# Reading a nanobody interface on a Par3/HAL domain

The target was a Par3/HAL N-terminal domain-containing protein from Pelagomonadales.

Target sequence: MLDVVVRDKCIKVSCGAATQRVKWLGHVGIARYDDKTYQGWKQLGVPTKITKADGVELDPGAVVREVLNDGDTVYVSHSLEPQDAERQD

Starting nanobody (both chains numbered sequentially): QVQLVESGGGLVQAGDSLRLSCAASGRTSSTYLMGWFRQAPGKERERVASIVTVTDKPDYADSVKGRFTISRDNAKRTLYLQMNTLKPEDTAVYYCAAFRDGNYDYWGQGTQVTVSS

The two are predicted to dock like this:
């Protein structure tokens, strides 16, 4: 189970044997950002960078179980910003 | 921009406790992670603890689990690191950092923690 942070949401993703590529995590996180339709790519586009909590950027072609452990957090950068972006302070 | 200012460092004896504070100011609304990092002389900077701002879920380096606690006071825009059962190997400059736009781009000046045996 991984925590995938996309903007203001933390999305829990189950990976099973974790044989997927890191790129897959990015796409799942963006899709599930829209929790009604699972089409979050309409707002956010595609993943552009996936980063561990320590700031290390992951290779999108790497295998999840080889670079991440259960309970880890990653942040997914995205190619588009929503039209109604949240106000800044 | 985000400005970060650490405080609370000092000289203590092994077994003592110390609490670090990091005051955050500026535009903090898109800060997705905050963390404490440390760098001892001759070593690379390493993550000590981090917190996901949307959930307050903490994560710790193995070397500090059970001894250190990261927390936030969102109303005061302050990040804390409670350090208990300090050891000489915890001696380092401690940095507060904020993660925005896919990177830890915002850092404080650092505060020295020295643990004597």
């Amino acid at each position: 189970m991984l925590d995938v942070v996309v903007r203001d949401k933390c999305i829990k993703v189950s990976c099973g044997a974790a044989t997927q590529r890191v790129k897959w995590l990015g796409h799942v996180g963006i899709a599930r950002y829209d929790d009604k339709t699972y089409q979050g790519w309409k707002q956010l586009g595609v993943p552009t960078k996936i980063t561990k909590a320590d700031g290390v950027e992951l290779d999108p072609g790497a295998v999840v179980r080889e670079v991440l452990n259960d309970g880890d957090t990653v942040y997914v950068s995205h190619s588009l910003e929503p039209q109604d972006a949240e106000r800044q302070d | 921009q985000v400005q970060l200012v650490e405080s609370g460092g000092g000289l203590v004896q092994a077994g003592d406790s110390l609490r670090l504070s990091c005051a955050a100011s500026g535009r903090t609304s898109s800060t997705y992670l905050m963390g404490w990092f440390r760098q001892a002389p001759g070593k690379e900077r390493e993550r000590v603890a981090s917190i996901v701002t949307v959930t307050d879920k903490p994560d710790y380096a193995d070397s500090v689990k059970g001894r250190f606690t990261i927390s936030r006071d969102n109303a005061k825009r302050t990040l804390y690191l409670q350090m208990n059962t300090l050891k000489p190997e915890d001696t380092a400059v401690y940095y507060c950092a904020a993660f925005r736009d896919g990177n830890y781009d915002y850092w404080g000046q650092g505060t020295q923690v020295t643990v004597s045996s």

All structures and binding outcomes here were computer predictions, not measurements.

## The binding loops and the target's strands

The first variant combined Y32E and S50I. The binder's Y32, in CDR1, lay against target R7 and Y75, while S50, in CDR2, only grazed target A53. As a variant of the starting design, the first incumbent, it was predicted to be a much weaker binder. The model could not place it reliably on the target. Trading an aromatic ring for a charge may have removed useful packing, but the bulkier isoleucine could also have been responsible.

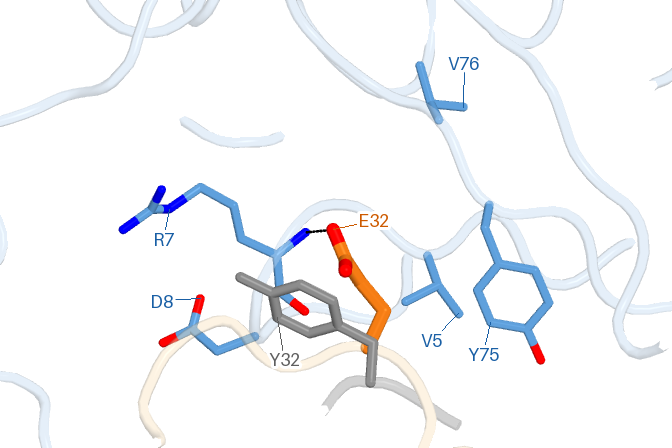
Y32E is shown near target R7, D8 and Y75, with the old side chain gray, the new one orange and target residues blue. Only one of the repeated predictions is pictured each time, with dashes for its possible hydrogen bonds; a bond that most other predictions lack is treated as absent in the text.

G102K was built from the same incumbent, whose G102, in CDR3, made a backbone hydrogen bond to target K49. This variant was by far the weaker predicted binder and had no dependable binding position. Glycine takes little room and allows backbone angles that other residues resist, so lysine may have crowded or reshaped the loop. It would also have brought a positive charge near K49.

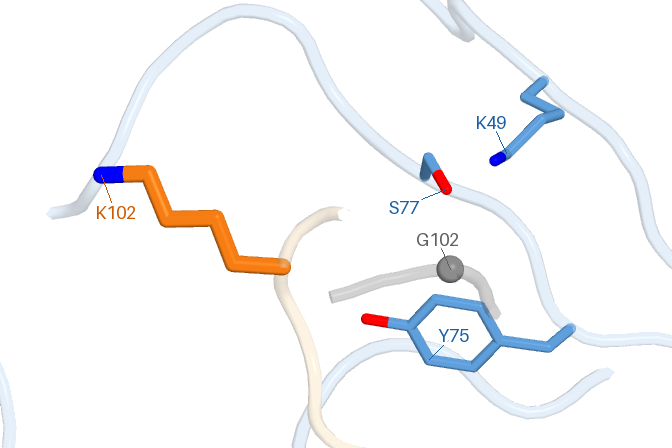
G102K is laid onto the earlier design's pose, with target K49, Y75 and S77.

The neighboring replacement, D101S, changed a CDR3 aspartate that had no lasting contact with the target. Given this change, the model expected essentially unaltered binding, and the incumbent stayed. Serine made no lasting contact either, which suggested that the charge here contributed little.

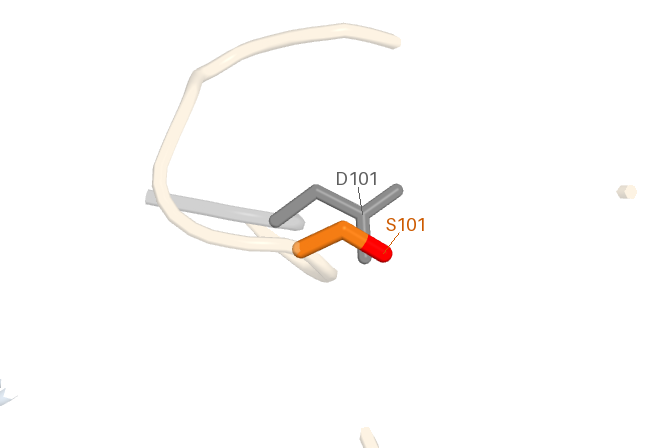
D101S is shown with no target residue close enough to draw.

## CDR2 around target V5 and D8

V52I added one carbon to a binder side chain that rested on target V5. As a variant of the incumbent, it was a stronger predicted binder and became the new incumbent. I52 kept the contact with V5 and also reached target D3, C10 and T73. Isoleucine retains valine's branching near the backbone, so it probably covered more of these strands without disturbing the loop.

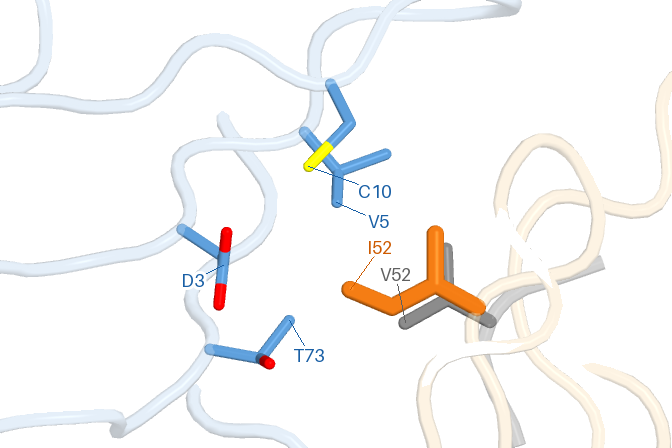
V52I is shown among target D3, V5, C10 and T73.

V54L likewise added one carbon, this time to the binder valine lying against target D8. Built from the I52 incumbent, this variant was much the weaker binder in the prediction, with no trustworthy placement. Leucine branches farther from the backbone than valine, and that shape may have fitted poorly against the target's loop.

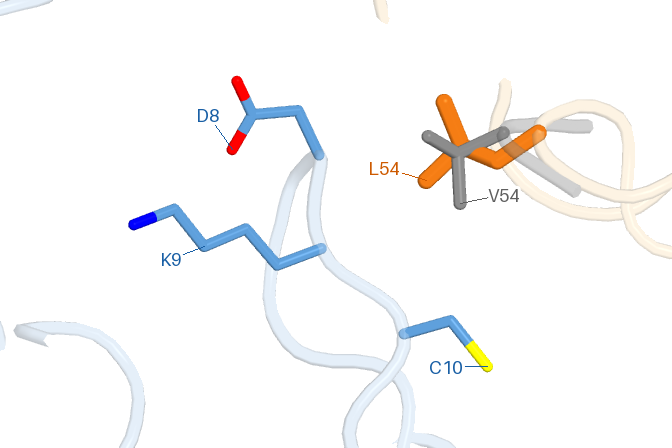
V54L is shown beside target D8, K9 and C10.

## CDR1 and the target's C-terminal end

S29K and S30R placed two positive side chains in CDR1. In the incumbent, S29 had no persistent contact, although it had hydrogen-bonded to target Q88 in the starting design, and S30 only brushed target A85. Given the pair, the model expected improved binding, and this variant became the incumbent, carrying I52 with it.

R30 formed a salt bridge with target E86, while K29 lightly touched target Q88 and D89. Long, basic side chains plausibly suited this acidic stretch better than short serines. The salt bridge was the more visible gain, but neither replacement was tested alone, so the credit belonged to the pair.

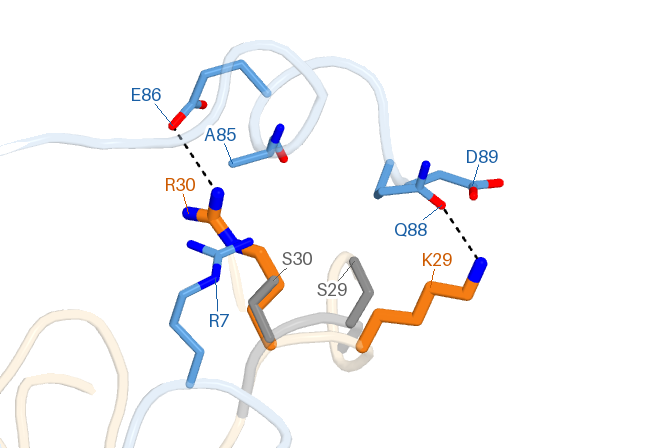
S29K and S30R are shown near target A85, E86, Q88 and D89.

## The loops flanking target R7 to C10

The next variant joined Y32F, which removed the tyrosine hydroxyl, with V54L. The binder's Y32 now lay against target R7, D8 and Y75, and V54 against D8. As a variant of the incumbent, it was predicted to be a weaker binder.

The nanobody shifted on the target. F32 kept Y75 but left R7 and D8 for V5, A53, T73 and V74, and L54 moved to V5. Binder R30 gained contact with target R7, but I52 lost D3 and V5, and framework F37 lost target D54. The new contacts apparently did not make up for those surrendered.

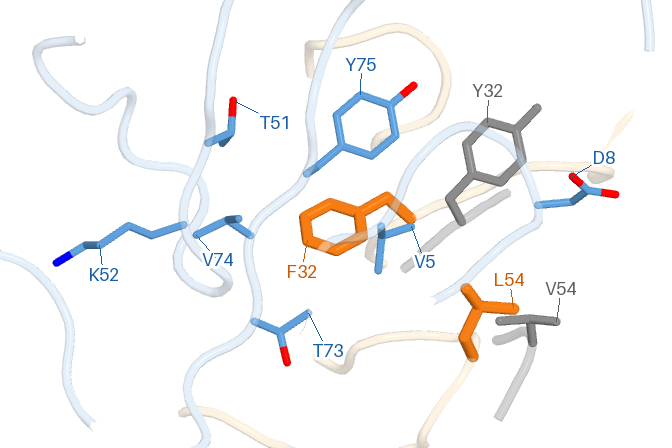
Y32F and V54L are shown with target V5, D8, T73, V74 and Y75.

V54L was then paired with T55I, changing the binder residues that met target D8 and C10, respectively. Built from the incumbent, this variant was the far weaker predicted binder. L54 sat against target K9, and I55 only skimmed C10. Binder R27 also lost a salt bridge to target E86, and I52 lost D3. The extra bulk may have displaced CDR2, although V54L had been costly enough alone that isoleucine's share was unclear.

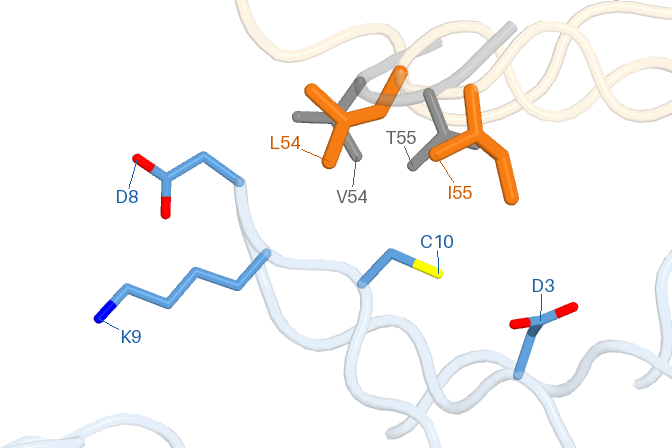
V54L and T55I are shown near target D3, D8, K9 and C10.

## CDR1 and CDR3 around target Y75

Y32Q and G102N put amide side chains in place of the binder's ring against target R7, D8 and Y75 and its glycine bonded to target K49. Given both, the model expected greatly diminished binding and found no convincing arrangement of the complex. Glutamine can form hydrogen bonds but lacks tyrosine's broad face, and asparagine needs more room than glycine. Either difference could have mattered.

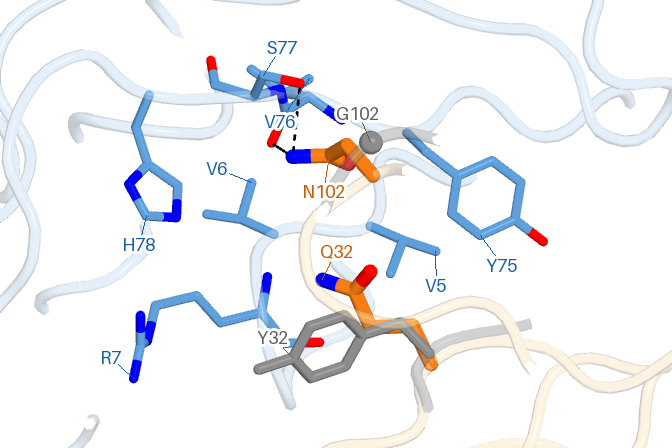
G102N and Y32Q are shown near target V5, R7, Y75 and S77.

Y32F with G102P changed the same contacts, keeping a ring at 32 and stiffening the backbone at 102. As a variant of the incumbent, it was a much weaker predicted binder, again without a reliable placement. Proline restricts backbone angles and has no amide hydrogen, so it may have disrupted the loop next to target K49, though its effect could not be separated from that of F32.

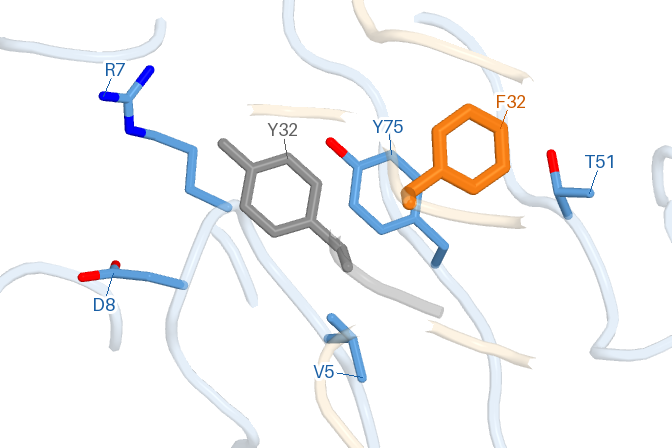
Y32F is shown with target V5, R7, D8, T51 and Y75.

F99H was built from the incumbent by changing the CDR3 phenylalanine that covered target T51 and Y75. This variant was computed to be much the weaker binder. H99 held on to Y75 but not T51, and binder I52 and K57 both lost their packing against target D3. The smaller, more polar ring probably filled this site less well, with consequences reaching as far as CDR2.

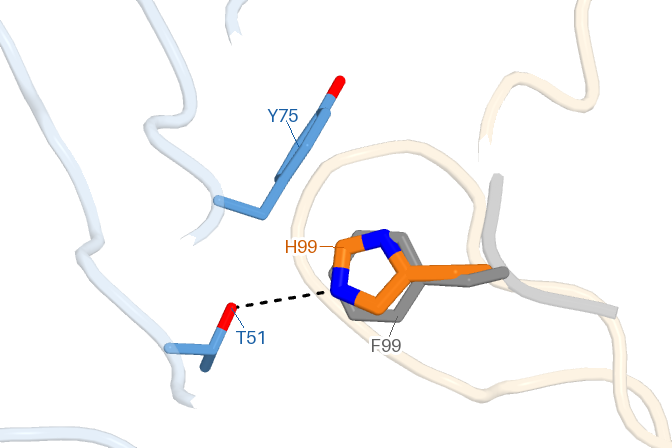
F99H is shown against target T51 and Y75.

## The loops along target A53, K49 and C10

L33F and G102L enlarged two binder residues: L33, which lightly touched target A53 and T73, and G102, with its backbone bond to target K49. Given these replacements, the model expected sharply diminished binding and could not settle on a binding position. Crowding was plausible at either site. Because glycine had been replaced too, the result said little about phenylalanine at 33.

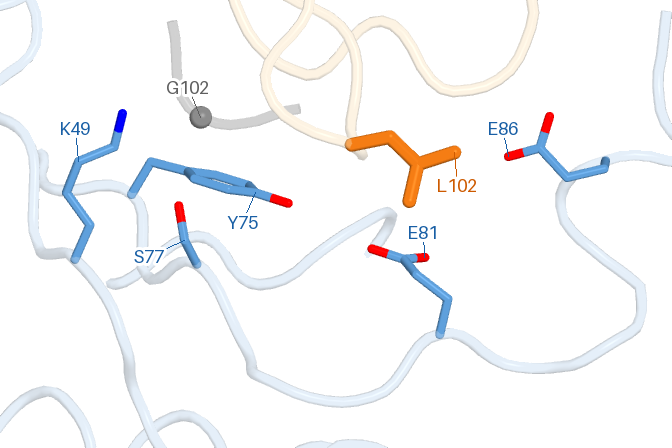
G102L is laid onto the earlier design's pose, near target K49, Y75 and S77.

Y32F was next combined with S50I, altering the binder's ring on target R7, D8 and Y75 and the serine at the edge of target A53. As a variant of the incumbent, it was predicted to be a far weaker binder, and no credible complex emerged. Both replacements removed a hydroxyl, and isoleucine added bulk. As in the first variant, the effect of S50I was entangled with a change at 32.

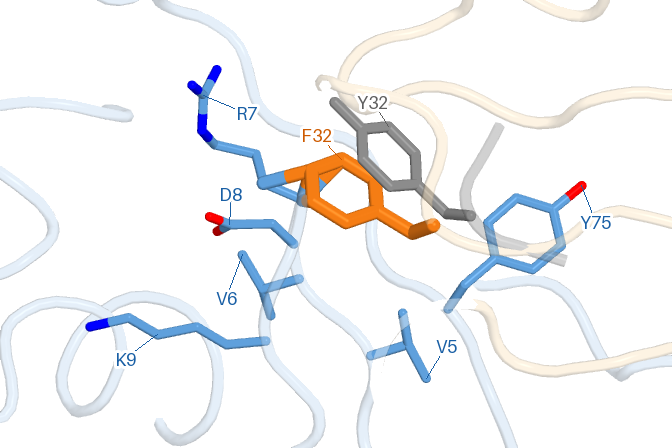
Y32F is shown near target V5, R7, D8 and Y75.

The T55I and F99S variant was built from the incumbent, where T55 met target C10 and F99 met target T51 and Y75. It was the weaker predicted binder by a wide margin, with no dependable placement. Losing the ring at 99 was a reasonable suspect, since even histidine had been a poor substitute, but I55 may have contributed.

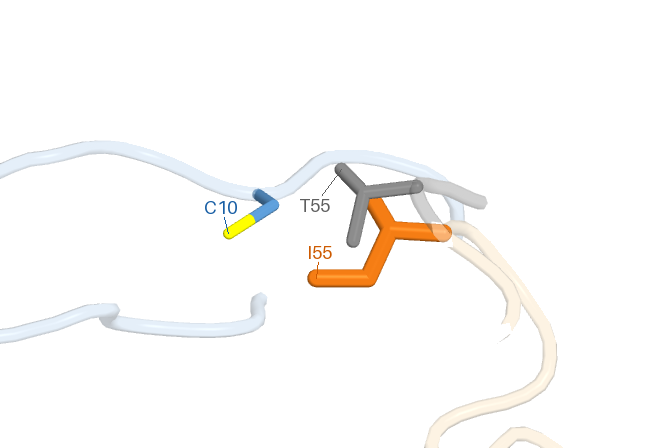
T55I is shown beside target C10.

## The target's strand face and adjoining loops

I52F put an aromatic ring where the binder's isoleucine contacted target D3, V5, C10 and T73. Given this replacement, the model expected greatly diminished binding. F52 kept V5 and T73 but exchanged D3 and C10 for A53 and V74. Binder L33, S50 and D59 gained contacts with target A53, while Y32, F37 and K57 lost their packing against target D8, D54 and D3, respectively. A site that favored isoleucine over valine apparently could not take a ring without rearranging the interface.

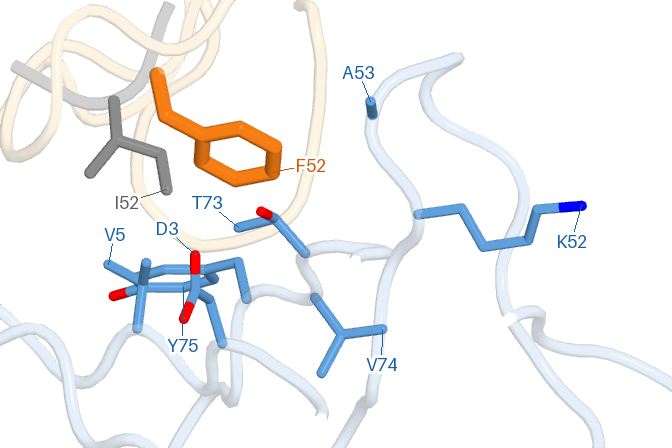
I52F is shown with target D3, V5, A53, T73 and V74.

G102R and Y104D introduced opposite charges into CDR3. The binder's G102 had bonded to target K49, while Y104 lay along target A53, D54 and G55 and hydrogen-bonded to the A53 backbone. As a variant of the incumbent, this was a much weaker binder in the model.

The nanobody moved, with R102 forming a salt bridge to target E81 and D104 making no stable contact. Binder Y32 left target R7 and D8 for T51, and F37 lost target D54. The new salt bridge seemed poor compensation for the lost contacts, although the two replacements could not be judged separately.

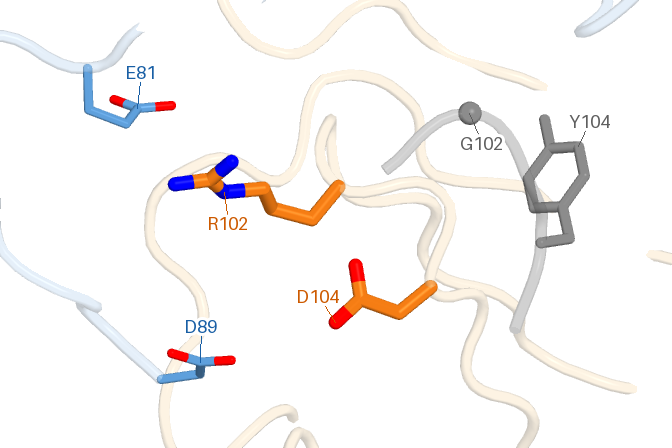
G102R and Y104D are shown with target E81 and D89, the old binder laid onto the new pose.

The Y32T and T55W variant, built from the incumbent, shrank the binder residue on target R7, D8 and Y75 and enlarged the one on target C10. It was by far the weaker predicted binder, and its position on the target was unresolved. Threonine may have left a gap at 32, tryptophan may have been too large at 55, or both.

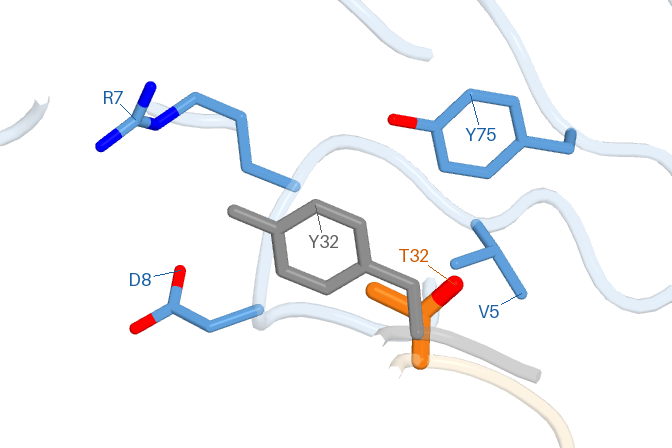
Y32T is shown near target V5, R7, D8 and Y75.

Y32F alone removed just the hydroxyl from the binder's ring against target R7, D8 and Y75. Given this small change, the model expected greatly diminished binding. F32 kept Y75 but moved to target V5, K52, A53, T73 and V74. Binder I52 lost target D3 and V5, and F37 lost target D54, much as with Y32F and V54L together.

The hydroxyl may have helped hold the ring beside the charged R7 and D8, although no specific hydrogen bond was identified. The contacts did not explain why the predicted loss had been milder when V54L was also present.

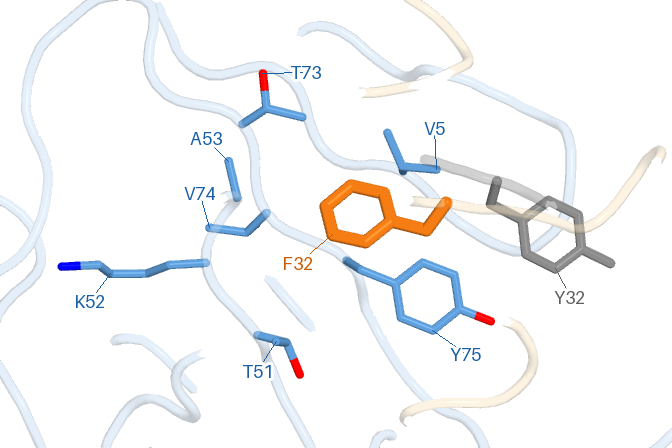
Y32F is shown with target V5, K52, A53, T73, V74 and Y75.

## What the target asked of a binder

The best design carried V52I, S29K and S30R. It was predicted to bind far better than the starting nanobody, with moderate confidence in the modelled interface.

Final sequence: QVQLVESGGGLVQAGDSLRLSCAASGRTKRTYLMGWFRQAPGKERERVASIITVTDKPDYADSVKGRFTISRDNAKRTLYLQMNTLKPEDTAVYYCAAFRDGNYDYWGQGTQVTVSS

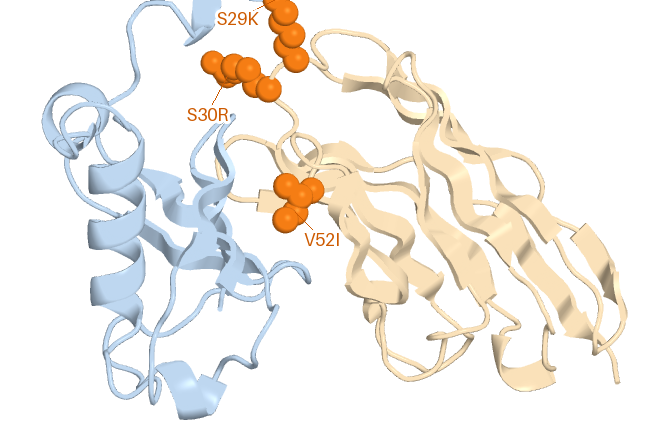
The whole final complex is shown with the target pale blue, the binder pale orange and the side chains that differ from the start as orange spheres.

The predictions favored a closely fitted CDR2, with a medium-sized branched hydrophobe, I52, over target D3, V5, C10 and T73, and the compact V54 against D8. Around target Y75 they favored tyrosine at binder position 32, also reaching R7 and D8, and phenylalanine at 99, also covering T51. Glycine was preferred at 102, beside target K49. At the target's acidic end, the basic pair K29 and R30 was favored, with R30 and R27 both forming salt bridges to E86.

Other contacts had less direct support. Binder T55 met target C10, and Y104 lay along A53 to G55, but these were only changed alongside other residues. The salt bridge from binder K57 to target D3, and the packing of framework F37 and R47 against D54, involved residues that were never replaced. Position 101 accepted serine with little predicted effect.

The predictions argued against phenylalanine at 52, leucine at 54, histidine at 99 and even the loss of the hydroxyl at 32, and every variant with a side chain at 102 fared much worse. They favored extending the binder's reach while leaving its existing contacts in place.